Scientist: The target is an OB-fold nucleic acid binding domain-containing protein from an Acidobacteriota bacterium: MTVATGPGLGGVLLLGLLAGAAPAAGHHAFSAEFDADRPLRLVGTVSRTEWINPHSWIHVDVEGEDGEVVTWAIECGAPNALMRRGLNKNSVPVGTELVIDGFGAKNGSNTANARDITFPDGSQFFVGSSGIGAPYERR

The starting binder is a nanobody, numbered sequentially along its chain: QVQLQESGGGLVQAGGSLRLSCKASGITSRFPLVTWYRQAPGKERELVALILGRSSTNTVDSVKGRFTISRDNVQNTVYLEMNNLKPEDTAVYYCNAVRNLVPPDYWGQGTQVTVSS

Predicted starting complex, target first:
């Protein structure tokens, strides 16, 4: 892969027109909606969960500094991926207090993409989708 | 500006008790996560206890049953009640607090606890 990858020869490359179209593909779901440069941490109380494809969602009530409670929607990996990691629809009952580490939405909404969740007993689970800066990147 | 101030340390005989305080100023809401750490001479800082959200708490096994963490939201203060103190508990104790959404963490300056045998 010499053109995009290096000083490849050009001729055919300008069929590189077709190369230009790929960046808009929808399979960059994380980058389209979430910003890896907006790390966030939320402490909240679970109000609802959804165990659906392609993403599970955990909804948490977060108390702001003014005392107002705002519900955040937390996107997680698919149910089967979470189940392989030890989480299912019964693992996160309503009322559970959690620490959520993840990334904020580009549009500034109260939506986040989670990397990890931590329970009060200190147990921590990777809940992210592949390719979004998984916790194992740091070890 | 947000500041944390630890107090309540001192010298105590083995078997004794102390209550540490971590008082927050410059903020009107409670911190969603407050953690006590300790650091003995020549050792790494270690987690001791935490309080999460409104009432969830946890303490590490080495102090479980002896130390209790609690919060007074009116005074904006988190306490570490330390009972049946042992010489091994001698350390500088620090509180750490986290706000929602965006770092940084906040650290107090530390309070010395010394347990004589």
């Amino acid at each position: 892969m010499t053109v995009a990858t290096g000083p490849g020869l050009g001729g055919v490359l300008l069929l590189g027109l077709l190369a230009g179209a790929a960046p808009a593909a929808g399979h960059h779901a994380f980058s389209a909606e979430f910003d890896a440069d907006r790390p966030l941490r939320l402490v909240g109380t679970v109000s609802r969960t959804e165990w659906i494809n392609p993403h599970s969602w955990i909804h948490v009530d977060v108390e702001g500094e003014d005392g107002e409670v705002v519900t955040w929607a937390i996107e997680c990996g698919a149910p089967n991926a979470l189940m392989r990691r030890g989480l299912n629809k019964n693992s996160v009952p309503v009322g559970t207090e959690l620490v959520i580490d993840g990334f904020g939405a580009k549009n500034g909404s109260n939506t986040a993409n989670a990397r990890d969740i931590t329970f009060p007993d200190g147990s921590q689970f990777f809940v992210g989708s592949s390719g979004i800066g998984a916790p194992y990147e740091r070890r | 500006q947000v500041q944390l101030q630890e107090s309540g340390g001192g010298l105590v005989q083995a078997g004794g008790s102390l209550r540490l305080s971590c008082k927050a100023s410059g903020i009107t809401s409670r911190f969603p996560l407050v953690t006590w750490y300790r650091q003995a001479p020549g050792k790494e800082r270690e987690l001791v206890a935490l309080i999460l959200g409104r009432s969830s708490t946890n303490t590490v096994d080495s102090v479980k049953g002896r130390f209790t963490i609690s919060r007074d939201n009116v005074q904006n203060t988190v306490y570490l009640e330390m009972n049946n103190l042992k010489p091994e508990d001698t350390a500088v104790y620090y509180c750490n607090a986290v706000r929602n959404l965006v770092p940084p963490d906040y650290w107090g300056q530390g309070t010395q606890v010394t347990v004589s045998s």

Colleague: All structures and outcomes here are computed predictions, plausible but unconfirmed by measurement.

Scientist: With the starting nanobody as the reference, what's the binding outcome of L33V/L52H?

Colleague: A large predicted reduction. In the reference, CDR2's L52 rests against target V43, V99 and P120, while CDR1's L33 grazes target V43. A smaller valine and a more polar histidine may cover this hydrophobic patch poorly, but the variant cannot be placed reliably.

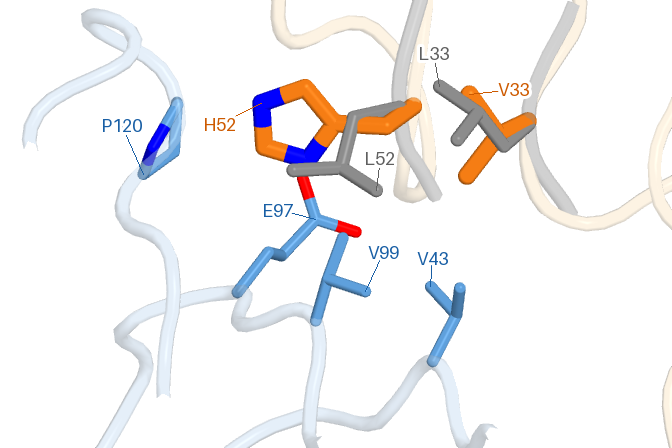
L33V/L52H is overlaid on the earlier pose near target V43, E97, V99 and P120, with old side chains gray, new ones orange and target residues blue. In every panel, a dashed line is a polar contact in that particular model; the text counts only contacts that most of the models share.

Scientist: Suppose someone swaps in L52M/V98W. Is that an upgrade?

Colleague: No, the prediction is more of a wash, so the reference stays. Binder M52 keeps target V99 and P120, trading V43 for E97 and L98. In CDR3, W98 lies against target R41 as valine does, so its extra bulk seems to add little.

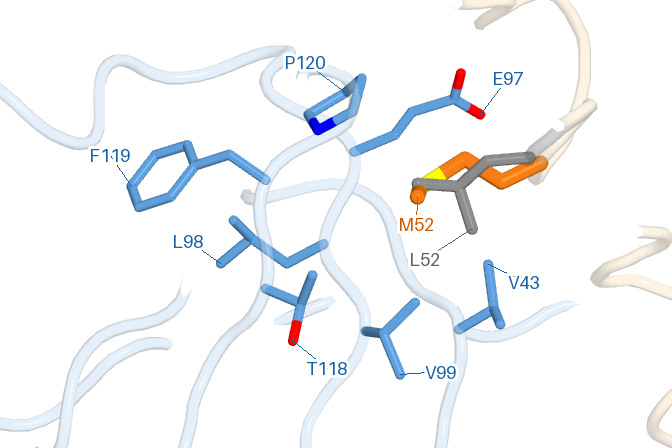
L52M is shown with target V43, E97, L98, V99 and P120.

Scientist: Consider L33T/R99N. Does it raise, lower or preserve binding?

Colleague: It sharply lowers predicted binding, leaving no dependable pose. Neutral asparagine cannot reproduce the salt bridge from CDR3's R99 to target E65, and threonine brings polarity near target V43. Either could be responsible.

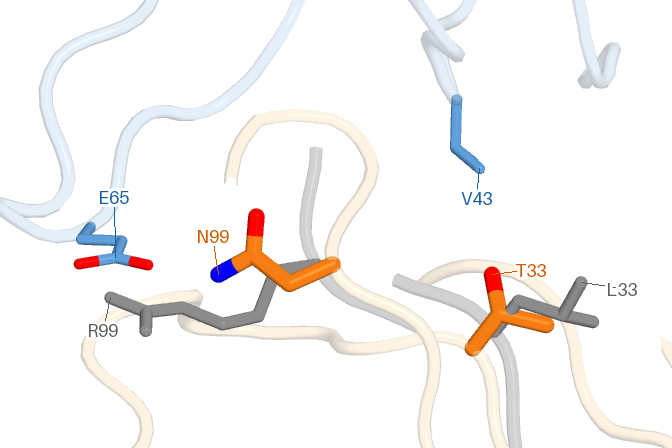
L33T/R99N is overlaid on the earlier pose beside target V43 and E65.

Scientist: Should T28R/S55R be considered a gain-of-binding variant?

Colleague: Yes, it gains predicted binding and becomes the reference. Binder position 28 has no lasting contact before or after. In CDR2, S55 brushes target E97, while R55 brushes both G95 and E97. Added positive charge may suit this acidic site, but such faint contacts don't explain the gain.

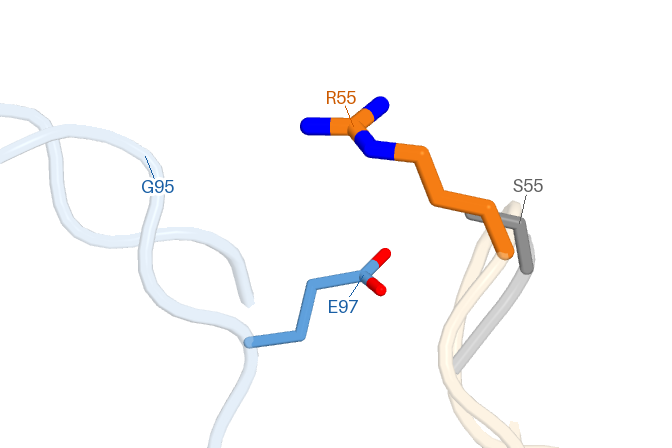
S55R is shown with target G95 and E97.

Scientist: What's the likely effect of L50A/D105E?

Colleague: A predicted loss in binding. Alanine gives up binder L50's light touch on target P120, and glutamate loses binder D105's salt bridge to target R41. The charge is unchanged, which suggests that this bridge depends on side-chain length.

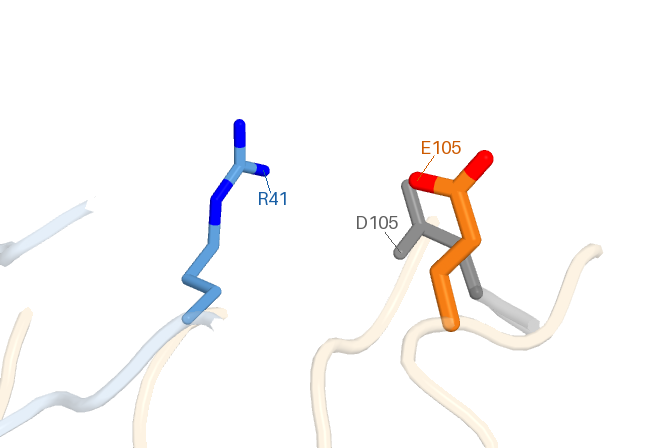
D105E is shown with target R41.

Scientist: Does R28L/L50I lose or gain affinity relative to the reference?

Colleague: It is predicted to lose a great deal, with no trustworthy pose. Binder R28 has no stable partner and L50 only skims target P120, so the contacts leave this unexplained. Lost charge or altered branching might matter.

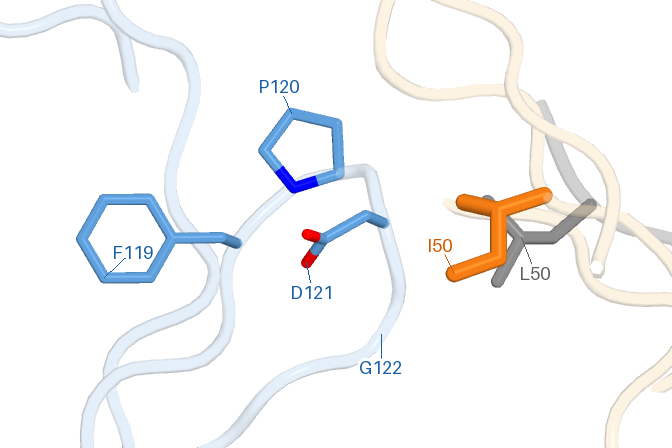
L50I is shown with target F119, P120, D121 and G122.

Scientist: What's the binding outcome of R54L/R99H?

Colleague: A large computed reduction. Binder L54 keeps its backbone hydrogen bond to target E97 but loses the salt bridge to E63. Binder H99 still meets target E65, also without a bridge. These glutamates appear to need positive partners.

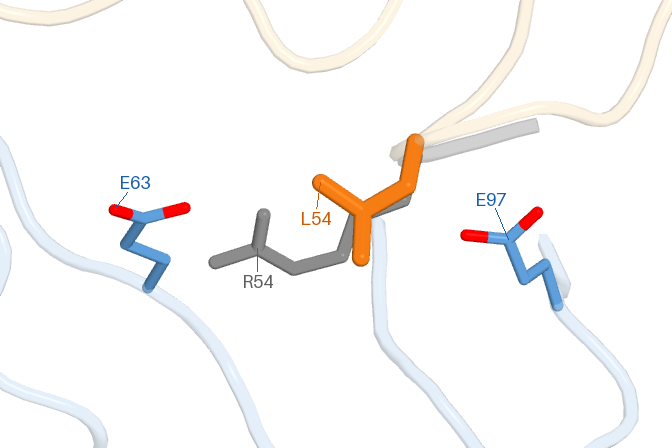
R54L is shown with target E63 and E97.

Scientist: Would swapping in L33D/R99E be an upgrade?

Colleague: No, a severe predicted downgrade, and the binder's placement is uncertain. Aspartate would put a charge where binder L33 grazes the nonpolar target V43 and V99. Glutamate could turn binder R99's attraction to target E65 into repulsion.

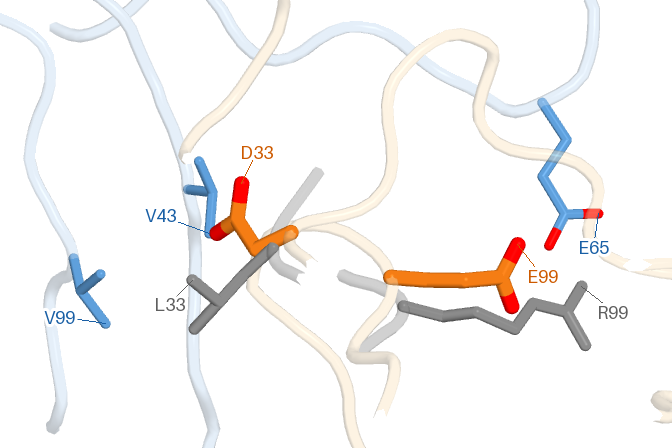
L33D/R99E is overlaid on the earlier pose near target V43, E65 and V99.

Scientist: Consider L50I/N100Y. Does binding rise, fall or hold?

Colleague: Modelled binding falls steeply. Binder I50 skims target G122 as well as P120, and binder N58 gains a hydrogen bond to target D121's backbone. In CDR3, N100 bonds to target V43's backbone and touches V62. Tyrosine bonds to E63's backbone instead, spreading over target V62, E63 and G64. Losing the V43 bond may hurt, but L50I also appears in an earlier losing variant and could share the blame.

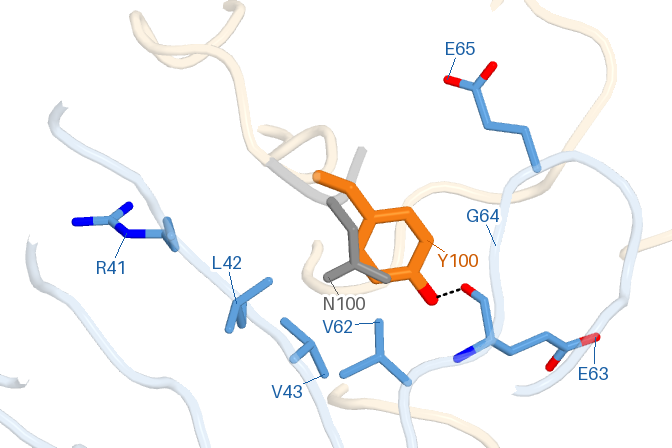
N100Y is shown with target V43, V62, E63 and G64.

Scientist: Does R99S/N100G count as a gain-of-binding variant?

Colleague: No, it loses predicted binding. Binder S99 touches target E65 without a salt bridge, while G100 bonds backbone to backbone with target V43 and E63. Binder V102 adds a similar bond to target R41, and binder L33 replaces L52 against target V43. Binder S29 and R54 lose their contacts with target E65 and E97, respectively. The new backbone pairing apparently cannot offset the losses.

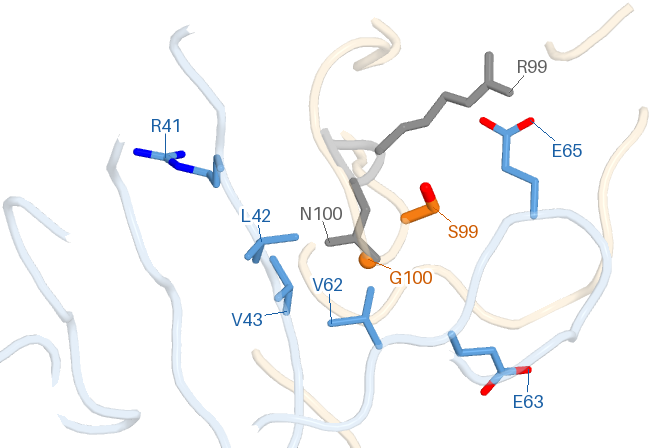
R99S/N100G is shown with target R41, V43, E63 and E65.

Scientist: What's the likely effect of N100H/L101Q?

Colleague: A drop in predicted binding. Binder H100 keeps the bond to target V43's backbone and adds one to E63's. Binder Q101 retains the backbone pairing with target R41 and contact with L42 and W72, but loses L40. A polar amide may suit that greasy surface less than leucine does.

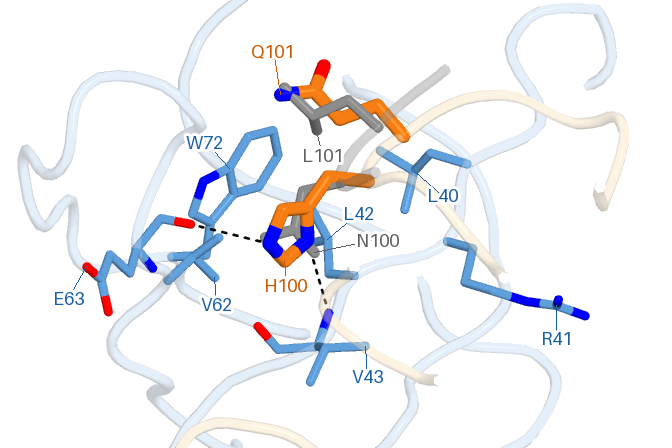
N100H/L101Q is shown with target L40, R41, L42, V43, E63 and W72.

Scientist: Does L52F/R55F gain or lose affinity against the reference?

Colleague: It loses predicted affinity. Binder F52 adds target E97 and L98 to leucine's contacts, and F55's backbone bonds to target E97, but binder N58 lets go of target D121. The rings may displace CDR2, or the lost positive charge may matter.

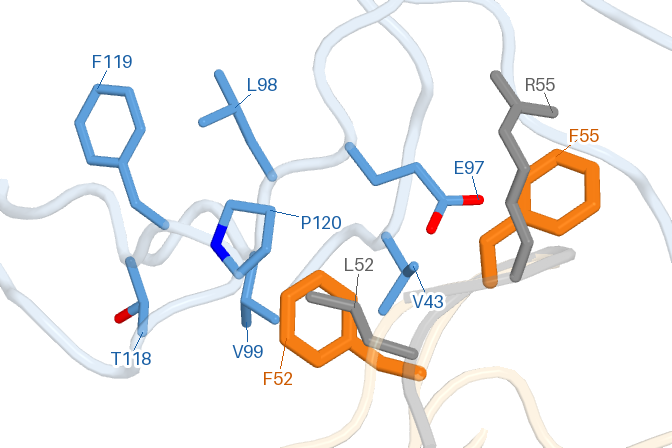
L52F/R55F is shown with target V43, E97, L98, V99 and P120.

Scientist: What's the binding outcome of R30I/R99S?

Colleague: A large expected reduction, with no reliable pose. Binder R30 and R99 form salt bridges to target E63 and E65, and neither replacement can. The earlier variant containing R99S suffers less, hinting that R30 contributes, though its partner mutation N100G may soften that loss.

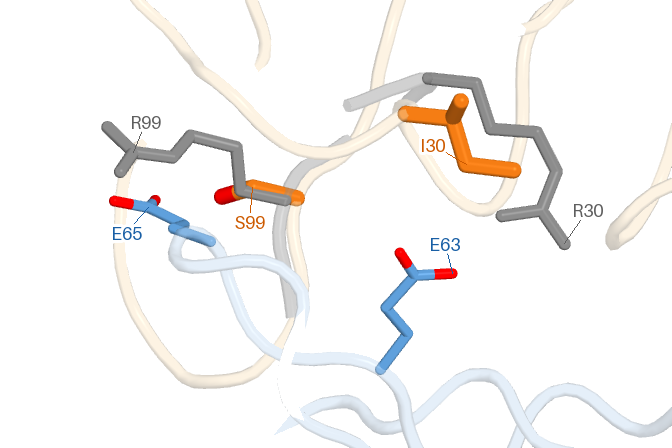
R30I/R99S is shown with target E63 and E65.

Scientist: Suppose someone swaps in L33F/N58F. Is that an upgrade?

Colleague: Yes, a predicted upgrade, and the new reference. Binder F33 settles against target V99, which leucine only grazes, although binder L52 loses target V43. Binder F58 rests on target D121, whereas asparagine touches both P120 and D121. Fuller hydrophobic packing at position 33 is a plausible reason, but neither mutation is tested alone.

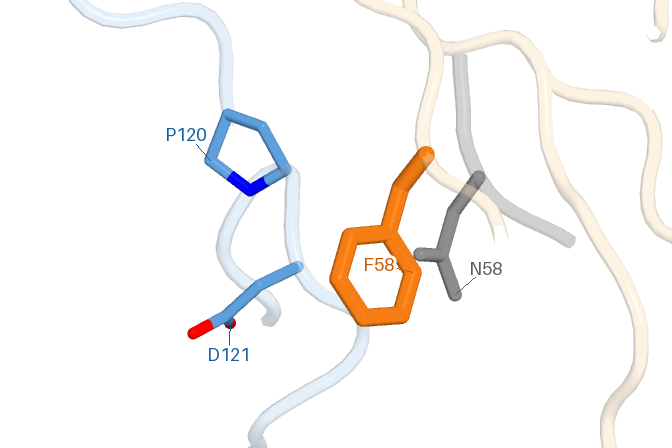
N58F is shown with target P120 and D121.

Scientist: Consider L101Y/P104V. Does it raise, lower or preserve binding?

Colleague: It raises predicted binding, and both mutations are kept. Like leucine, binder Y101 pairs with target R41's backbone and lies against L42 and W72. Binder position 104 has no persistent contact either way. The ring might fit better, or replacing proline might relax CDR3, but the contacts don't settle it.

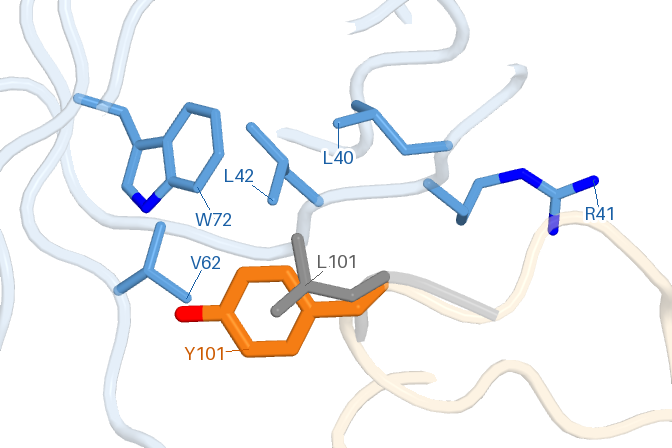
L101Y is shown with target L40, R41, L42, V62 and W72.

Scientist: Which design is best overall?

Colleague: The one carrying T28R/L33F/S55R/N58F/L101Y/P104V, predicted to be far better than the start, with a confidently modelled interface: QVQLQESGGGLVQAGGSLRLSCKASGIRSRFPFVTWYRQAPGKERELVALILGRRSTFTVDSVKGRFTISRDNVQNTVYLEMNNLKPEDTAVYYCNAVRNYVPVDYWGQGTQVTVSS

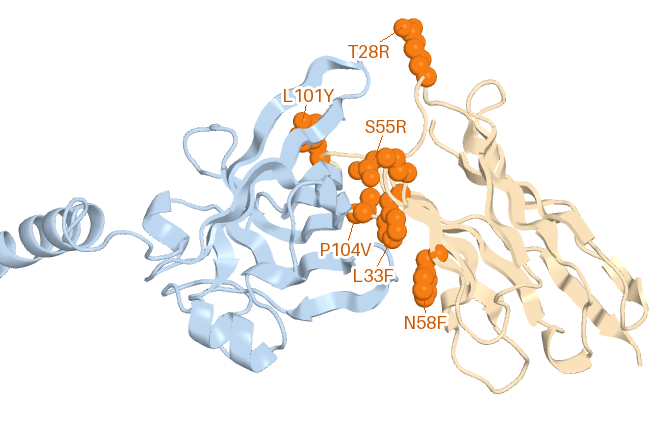
The final complex shows the target in pale blue and the binder in pale orange, with side chains changed from the start as orange spheres.

Scientist: What does this target want from a binder?

Colleague: The predictions favor complementary charges: binder R54 and R99 facing target E63 and E65, binder R55 near target G95 and E97, and the short binder D105 facing target R41.

They also favor hydrophobic cover, with binder F33 and L52 around target V99 and binder Y101 against target L42 and W72. Hydrogen bonds run from binder S56 to target E97, from binder N100 to the target backbone at V43 and E63, and between the backbones of binder Y101 and target R41. Binder R28, F58 and V104 come with improved variants, though their separate contributions are unknown.

The predictions disfavor variants that remove the interface arginines, put small or polar residues at binder position 33, or put histidine at 52 or glutamine at 101. Because the mutations come in pairs, each preference remains an inference.